# Mutating a minibinder against a Synechococcus acyltransferase

The target is an acyltransferase from Synechococcus sp. LTW-R.

Target sequence: MPKNPRDGIFLVKAAARRYLQLVLMNTLPFSTWRVFVLRLCGVHIGKDCYVGFGVMVDTNYPELITIGNSVTISHSCYIFTHTQTPALSRLGKTFDSVKGVKLFSGAWIGASSLILPGAVVEEDCMVGAGSTVRGTLRKGCLYMGNPAKLVREIFRDSY

Starting binder: MDREFTVTITLKNKDGSPADSDDNRLYLDGPPTPRNRRMLEHLVELYEEDGYRVEVEETYFDS

The two are predicted to dock like this:
């Protein structure tokens, strides 16, 4: 018997979100439809966003993901809001975490990037393909790499 | 609409050799919105001002 009755419902919802994403995010031909799927999963997404094929989000805590307006998320990106060790792992709770993700308006995330728990991508930030994003990426800048590091400033206004 | 581009930006020295082996290519894809296009054009201009020869390869597809 689970210690919290919600644990069963939580697990069923997480499984449903996983199935929904695995099937639909790889088959729906229009970004608008893929955005709708992510909203159904609980992600907060503003207007005029692009979400590429195969974009996946955390199935346990998708509601901790906030995406602004005019955000581009290129294909095959993954957004994580948690880490969880196996139940019998000696690593224990020290490595478990739940942290939200915020992608501010105008952010452009290159293909096959990983967005780690707690990441903040500030306004008009550009992230090169294949990057691993953690921490806060300063607005109006280009970042690349694993981990993503500042490459250059792109915009120098309205701060 | 779901017209998309894939963009490869390659930075080269004036003599045509690769500028920096680790950071001389940027890969992006997405819709060719006015905002995304403006960001790319501005980035290219910045690199050209820095003295690079910038090669941009764009491929378009419907998705």
């Amino acid at each position: 018997m689970p210690k919290n009755p919600r644990d069963g419902i939580f697990l069923v919802k997480a499984a449903a979100r996983r199935y929904l994403q695995l099937v639909l995010m790889n088959t729906l031909p229009f970004s608008t439809w893929r955005v709708f799927v992510l909203r159904l999963c609980g992600v907060h997404i503003g207007k005029d966003c692009y979400v590429g094929f195969g974009v996946m989000v955390d199935t346990n805590y998708p509601e901790l993901i906030t995406i602004g307006n005019s955000v581009t998320i290129s294909h095959s990106c993954y957004i994580f809001t948690h880490t969880q060790t196996p139940a019998l792992s000696r690593l224990g709770k020290t490595f478990d975490s739940v942290k939200g993700v915020k992608l501010f308006s105008g952010a452009w995330i290159g293909a096959s990037s990983l967005i780690l728990p707690g990441a903040v991508v500030e306004e008009d930030c550009m992230v090169g393909a294949g990057s691993t994003v953690r921490g806060t990426l300063r607005k109006g800048c280009l970042y690349m790499g694993n981990p993503a590091k500042l490459v250059r400033e792109i915009f120098r206004d309205s701060y | 609409m779901d017209r998309e581009f894939t963009v490869t930006i390659t930075l080269k020295n004036k003599d045509g050799s690769p500028a920096d082996s680790d950071d001389n290519r940027l890969y992006l894809d997405g819709p060719p919105t006015p905002r995304n296009r403006r960001m790319l054009e501005h980035l290219v201009e910045l690199y050209e001002e820095d003295g690079y020869r910038v090669e941009v390869e764009e491929t378009y597809f419907d998705s």

All structures and binding outcomes here are computed predictions, and none has been measured in an experiment.

1. Does predicted binding go up, go down or stay flat after the binder mutations Leu26→Val + Leu28→Tyr + Met39→Phe? Down, so the starting design remains the baseline. On the binder's second strand, the shorter Val26 loses target Leu142 and only grazes Met144. Tyr28 and, on the helix, Phe39 keep their contacts with target Trp108 and Met126 and reach additional residues. That wider reach may not make up for the packing lost at position 26, though the three effects cannot be separated.

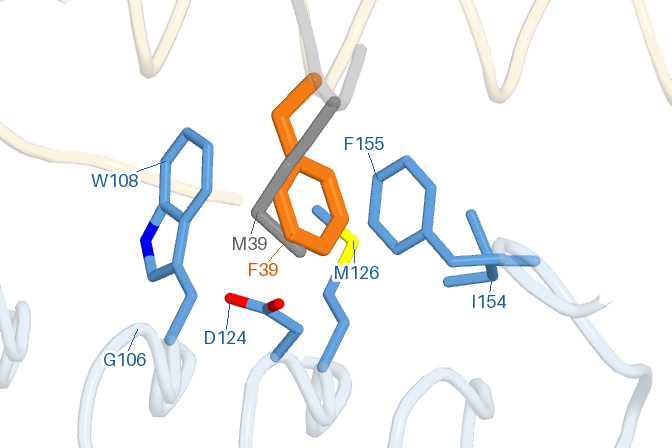
Met39→Phe near target Trp108, Met126 and Phe155, with the old side chain in grey, the new one in orange and target residues in blue. In every panel, a dashed line is a polar contact in that particular model; the text goes by what most predictions agree on, which may be fewer bonds.

2. What does Gly30→Met + Met39→His do to the modelled strength of the complex? It weakens it greatly, and the baseline stays. The mutant cannot be placed reliably on the target, so its contacts are unknown. Gly30, on the second strand, lies just within reach of target Tyr50 and Thr72, perhaps leaving little room for a side chain. Met39 nestles against target Trp108, Met126 and Phe155, a greasy patch that may suit polar histidine poorly.

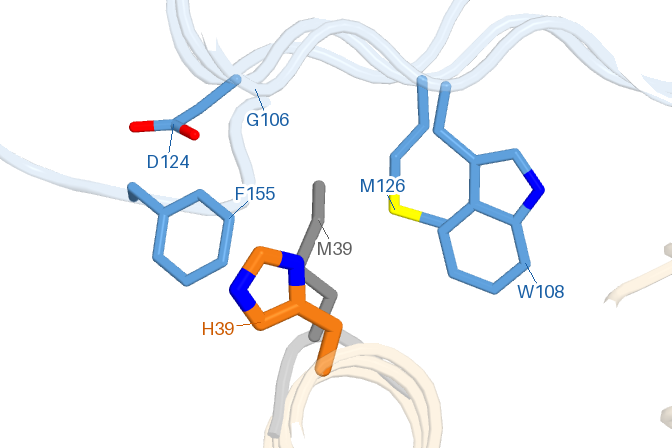
Met39→His with target Trp108, Met126 and Phe155.

3. Is Leu28→Phe + Leu46→Val predicted to be favourable or unfavourable for binding? Favourable, and this mutant becomes the baseline. Phe28 meets the same target residues as leucine, Trp108 and Met126, but its broad ring plausibly covers them better. On the helix, Val46 keeps target Arg152 and gives up Ile154. Elsewhere, binder Met39 gains target Asp124 while binder Leu26 loses target Leu142. Neither mutation is tested alone, so they share the credit.

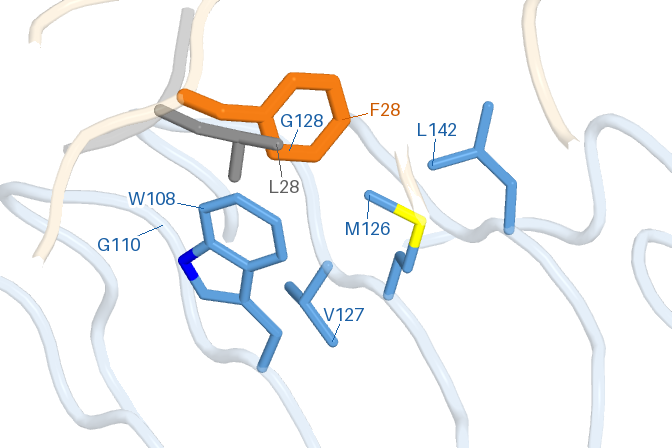
Leu28→Phe with target Trp108, Met126 and Gly128.

4. Which way does the predicted affinity move with Asn36→Arg + Leu40→Ile? Downward, and both mutations are dropped. On the binder's helix, Asn36 hydrogen-bonds to target Thr72 and rests against Trp108. Arginine does the same and adds hydrogen bonds to the target backbone at Ser70, Gly106 and Ala107, while Ile40 keeps leucine's contact with Trp108. These local contacts do not explain the decline. Farther off, binder Asp2 loses target Phe30 and Arg34, although new salt bridges form elsewhere.

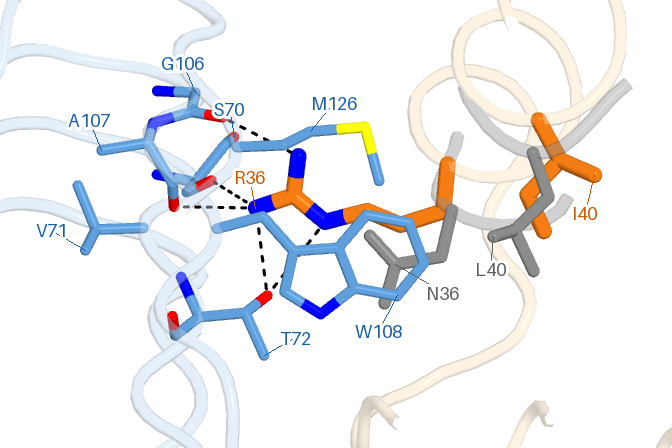
Asn36→Arg + Leu40→Ile with target Ser70, Thr72, Gly106, Ala107 and Trp108.

5. After Asp2→Thr + Leu26→Met, is computed binding up, down or flat? Down, leaving the baseline unchanged. Asp2, on the binder's first strand, touches target Phe30, Ser31 and Tyr50, hydrogen-bonds to the Ser31 backbone and forms a salt bridge with Arg34. Uncharged threonine holds no lasting contact with the target. Met26 simply takes over leucine's contact with target Met144, so losing the acidic anchor is the likelier cause.

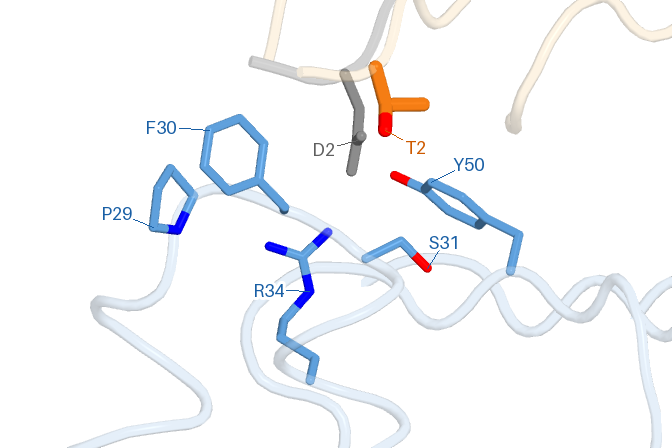
Asp2→Thr with target Phe30, Ser31, Arg34 and Tyr50.

6. How does Asp23→Glu + Asp29→Glu affect the predicted strength of the complex? It does nothing notable, and the baseline is kept. Both mutations lengthen a side chain while preserving its charge. In a binder loop, Glu23 adds target Val151 to the existing contact with Met144. On the second strand, Glu29 gives up a side-chain hydrogen bond to target Ser74 but keeps the one to His75. Its backbone still bonds to Ser74 and Trp108, which may be why the swap is tolerated.

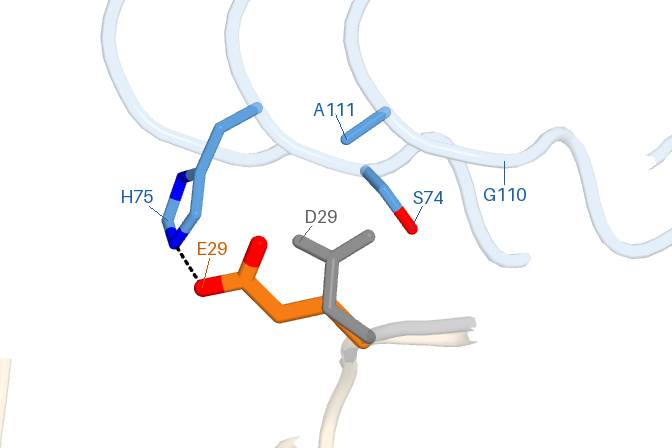
Asp29→Glu with target Ser74 and His75.

7. Is His42→Gly + Leu43→His favourable or unfavourable for modelled binding? Strongly unfavourable, so neither is kept. His42 lies against target Phe155, whereas glycine, with no side chain, merely brushes Ile154 and tends to destabilise a helix. Leu43 contacts target Ile154, but His43 sits against Met126 and Leu142, bringing a polar ring to a hydrophobic surface. The binder shifts on the target, and its Asp2 loses target Phe30 and the hydrogen bond to Ser31.

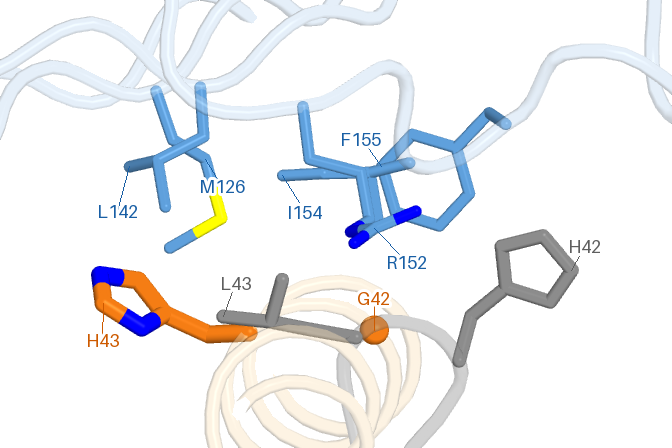
His42→Gly + Leu43→His with target Met126, Leu142, Ile154 and Phe155.

8. In which direction does Gly30→Asp + Leu43→Asn send the expected affinity? Sharply downward, and the baseline stands. No dependable bound arrangement emerges. Aspartate puts a charge where glycine just reaches target Tyr50 and Thr72, and asparagine replaces the hydrophobic side chain that meets target Ile154. Both positions have now changed in two badly faring mutants, which suggests a need for smallness at 30 and hydrophobicity at 43, though neither is isolated.

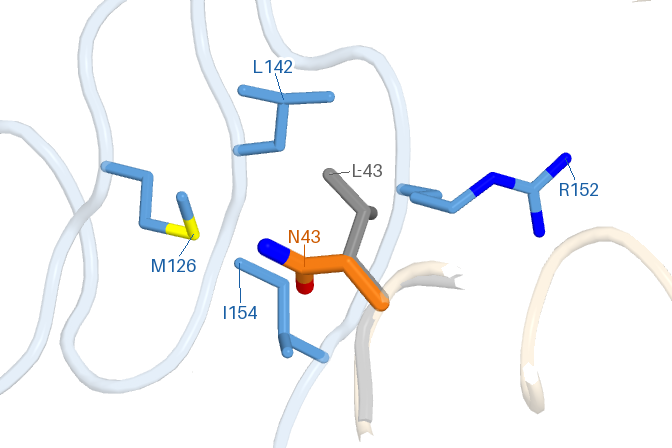
Leu43→Asn overlaid on the baseline's pose, with target Met126, Leu142 and Ile154.

9. Up, down or flat: where does predicted binding go after Glu4→Met + Asn36→Ile + Met39→Ala? Down, and the mutant is set aside. Met4, on the first strand, still touches target Tyr50 but lacks glutamate's hydrogen bond to it. Ile36 likewise stays against target Trp108 without asparagine's hydrogen bond to Thr72. Ala39 keeps Trp108 and Phe155 but falls short of target Asp124 and Met126. Binder Phe5 also loses Trp108, so thinner packing and missing hydrogen bonds could both contribute.

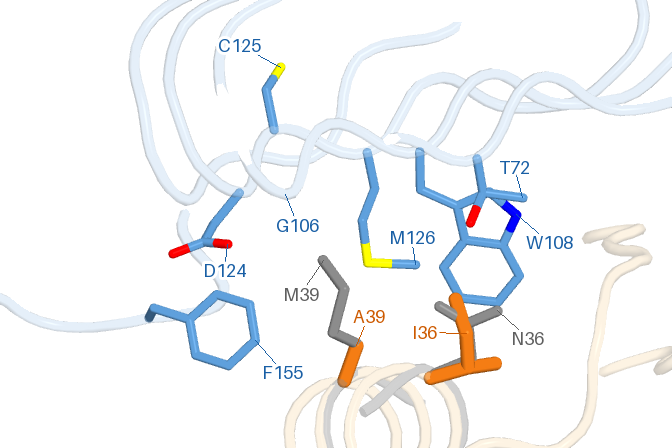
Asn36→Ile + Met39→Ala with target Thr72, Trp108, Met126 and Phe155.

10. What does Phe28→Tyr + Val46→Leu do to the computed strength of the complex? It weakens it, so Phe28 and Val46 remain. Tyr28 adds target Gly110 to Trp108 and Met126, and Leu46 regains target Ile154, but binder Asp2 loses its salt bridge to target Arg34. Both mutants carrying Tyr28 fare worse, hinting that a hydroxyl is awkward in this largely nonpolar spot. The return of Leu46 could also be responsible.

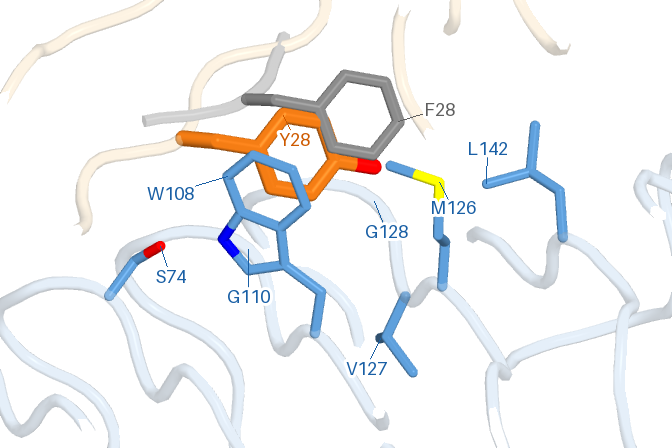
Phe28→Tyr with target Trp108, Gly110 and Met126.

11. Is Met1→Val + Asn36→Trp expected to help or hurt binding? It hurts badly, and the baseline is retained. The predicted placement is too uncertain to show new contacts. In the baseline, Met1 touches target Pro29 from the tip of the binder, while Asn36 fits against target Thr72 and Trp108. A bulky, rigid tryptophan probably cannot reproduce that fit and its hydrogen bond, although a role for Val1 is not excluded.

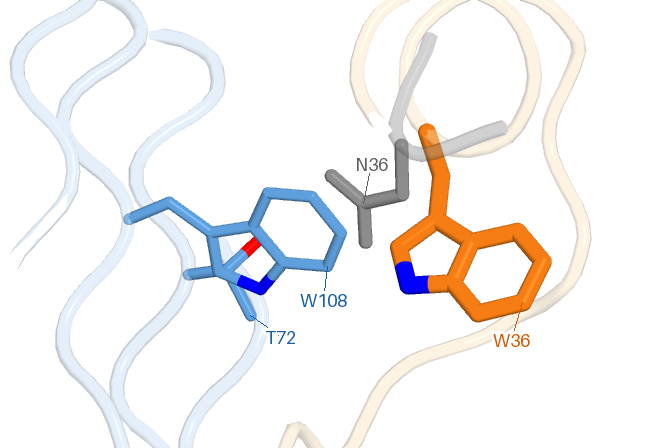
Asn36→Trp with target Thr72 and Trp108.

12. Which way does the modelled affinity move with Asp23→Gly + His42→Gln? Upward, making this mutant the baseline. His42 touches only target Phe155 in the previous baseline. Gln42 lies against both Ile154 and Phe155 and hydrogen-bonds to the Ile154 backbone, a plausible benefit of a flexible amide beside an exposed strand edge. Gly23 keeps little of aspartate's contact with target Met144, but it may ease the binder's loop and share in the gain.

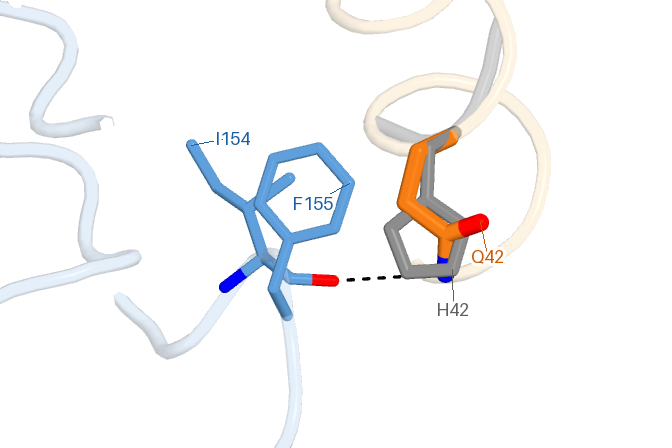
His42→Gln with target Ile154 and Phe155.

13. Does Leu40→Ile + Tyr47→Phe leave predicted binding up, down or flat? Up, and both mutations join the baseline. Ile40 preserves the contact with target Trp108. Farther along the helix, Phe47 keeps tyrosine's contact with target Arg152 and adds Leu142, perhaps because the ring settles closer to that hydrophobic residue without its hydroxyl. Binder Phe28 also gains target Val127 and Gly128, and binder Val46 gains Ile154. Ile40's presence here makes Arg36 the stronger suspect in mutant 4.

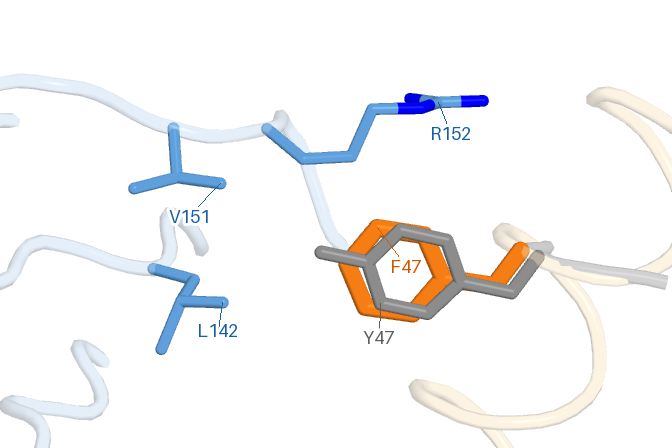
Tyr47→Phe with target Leu142, Val151 and Arg152.

14. What effect does Asp22→Pro + Asn36→Arg have on the predicted strength of the complex? It weakens it greatly, and the baseline holds. Asp22, in a binder loop, has no persistent target contact, and proline only skims target Val151. Arg36 again keeps target Thr72 and Trp108 and bonds to the backbone of Ser70, Gly106 and Ala107. Binder Phe5 loses target Trp108 and binder Phe28 loses Gly128, so accommodating arginine may disturb nearby packing. The size of the drop is not evident from these contacts.

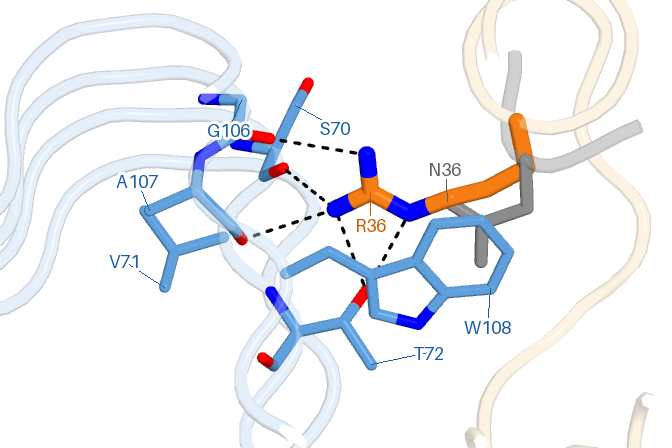
Asn36→Arg with target Ser70, Thr72, Gly106, Ala107 and Trp108.

15. Is Asp29→Glu + Asn36→Arg + Glu45→Lys favourable or unfavourable for computed binding? Unfavourable, so none is carried forward. Glu29 touches target Tyr50, Ser74 and His75 and bonds to the His75 backbone, but its own backbone loses the bond to Ser74. Helix position 45 makes no sustained target contact with either charge. Arg36 forms the same extra hydrogen bonds as before, and binder Phe28 again loses target Gly128. Every mutant with Arg36 declines, possibly because burying its long, charged side chain costs more than those bonds repay.

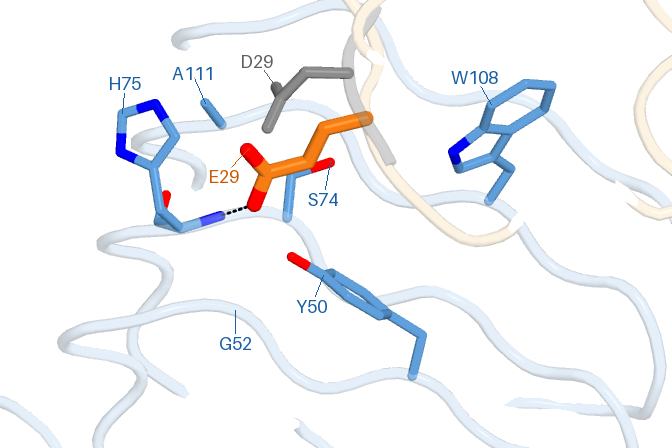
Asp29→Glu with target Tyr50, Ser74, His75 and Trp108.

16. Where does the predicted affinity go with Glu4→Leu + Asp22→Pro + Asp29→Glu? Upward, and this mutant becomes the baseline. Leu4 gives up glutamate's hydrogen bond to target Tyr50 but offers its ring a hydrophobic partner. Pro22 only skims target Val151 and may stiffen the binder's loop. Glu29 keeps the backbone hydrogen bonds to target Ser74 and Trp108. The contacts do not single out a cause, but seeing Pro22 and Glu29 in an improved mutant casts further suspicion on Arg36 in mutants 14 and 15.

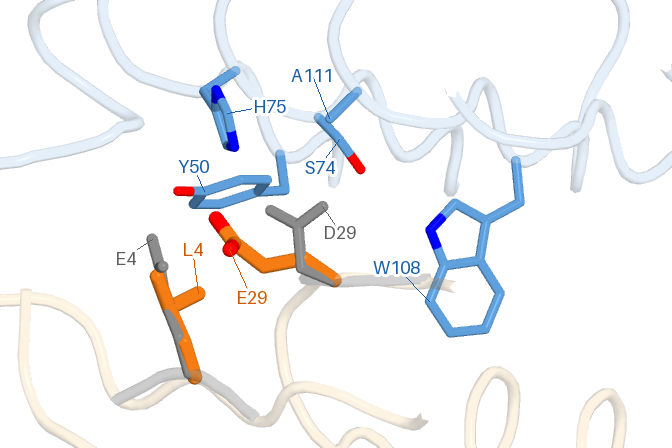
Glu4→Leu + Asp29→Glu with target Tyr50, Ser74, His75 and Trp108.

Mutant 16 is the best design overall, combining the mutations kept from mutants 3, 12, 13 and 16. It is predicted to bind far better than the starting design, with a confidently modelled interface.

Final binder: MDRLFTVTITLKNKDGSPADSPGNRLYFEGPPTPRNRRMIEQLVEVFEEDGYRVEVEETYFDS

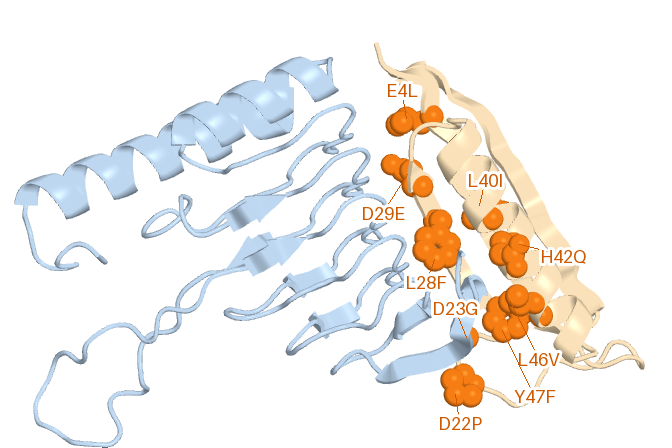
The whole final complex, with the target in pale blue, the binder in pale orange and side chains that differ from the start as orange spheres.

The predictions favour a hydrophobic centre around target Trp108 and Met126, covered by binder Phe5, Phe28, Met39, Ile40 and Leu43. Beside it, binder Leu26, Val46 and Phe47 extend the packing across target Leu142, Met144, Arg152 and Ile154, while Leu4 and Pro31 meet target Tyr50. Phenylalanine appears preferable to tyrosine at binder positions 28 and 47.

Around this centre, the predictions favour well-fitted polar groups: binder Asp2 against target Ser31 and Arg34, Asn36 bonded to target Thr72, and Gln42 bonded to the backbone of target Ile154. Binder position 29 bonds through its backbone to target Ser74 and Trp108 and accepts either acidic residue. Salt bridges from binder Arg35 to target Asp124 and from binder Asp50 to target Arg152 appear in both the starting and final designs, though neither is tested by mutation.

The predictions discourage removing the acid at binder position 2, replacing Gly30 or Asn36 with something larger, trading Met39 for alanine, histidine or phenylalanine, and putting glycine at 42 or a polar residue at 43. Because the mutations come in groups, each of these preferences is an inference. Extra contacts alone are a poor guide to predicted binding, as Tyr28 and Arg36 illustrate.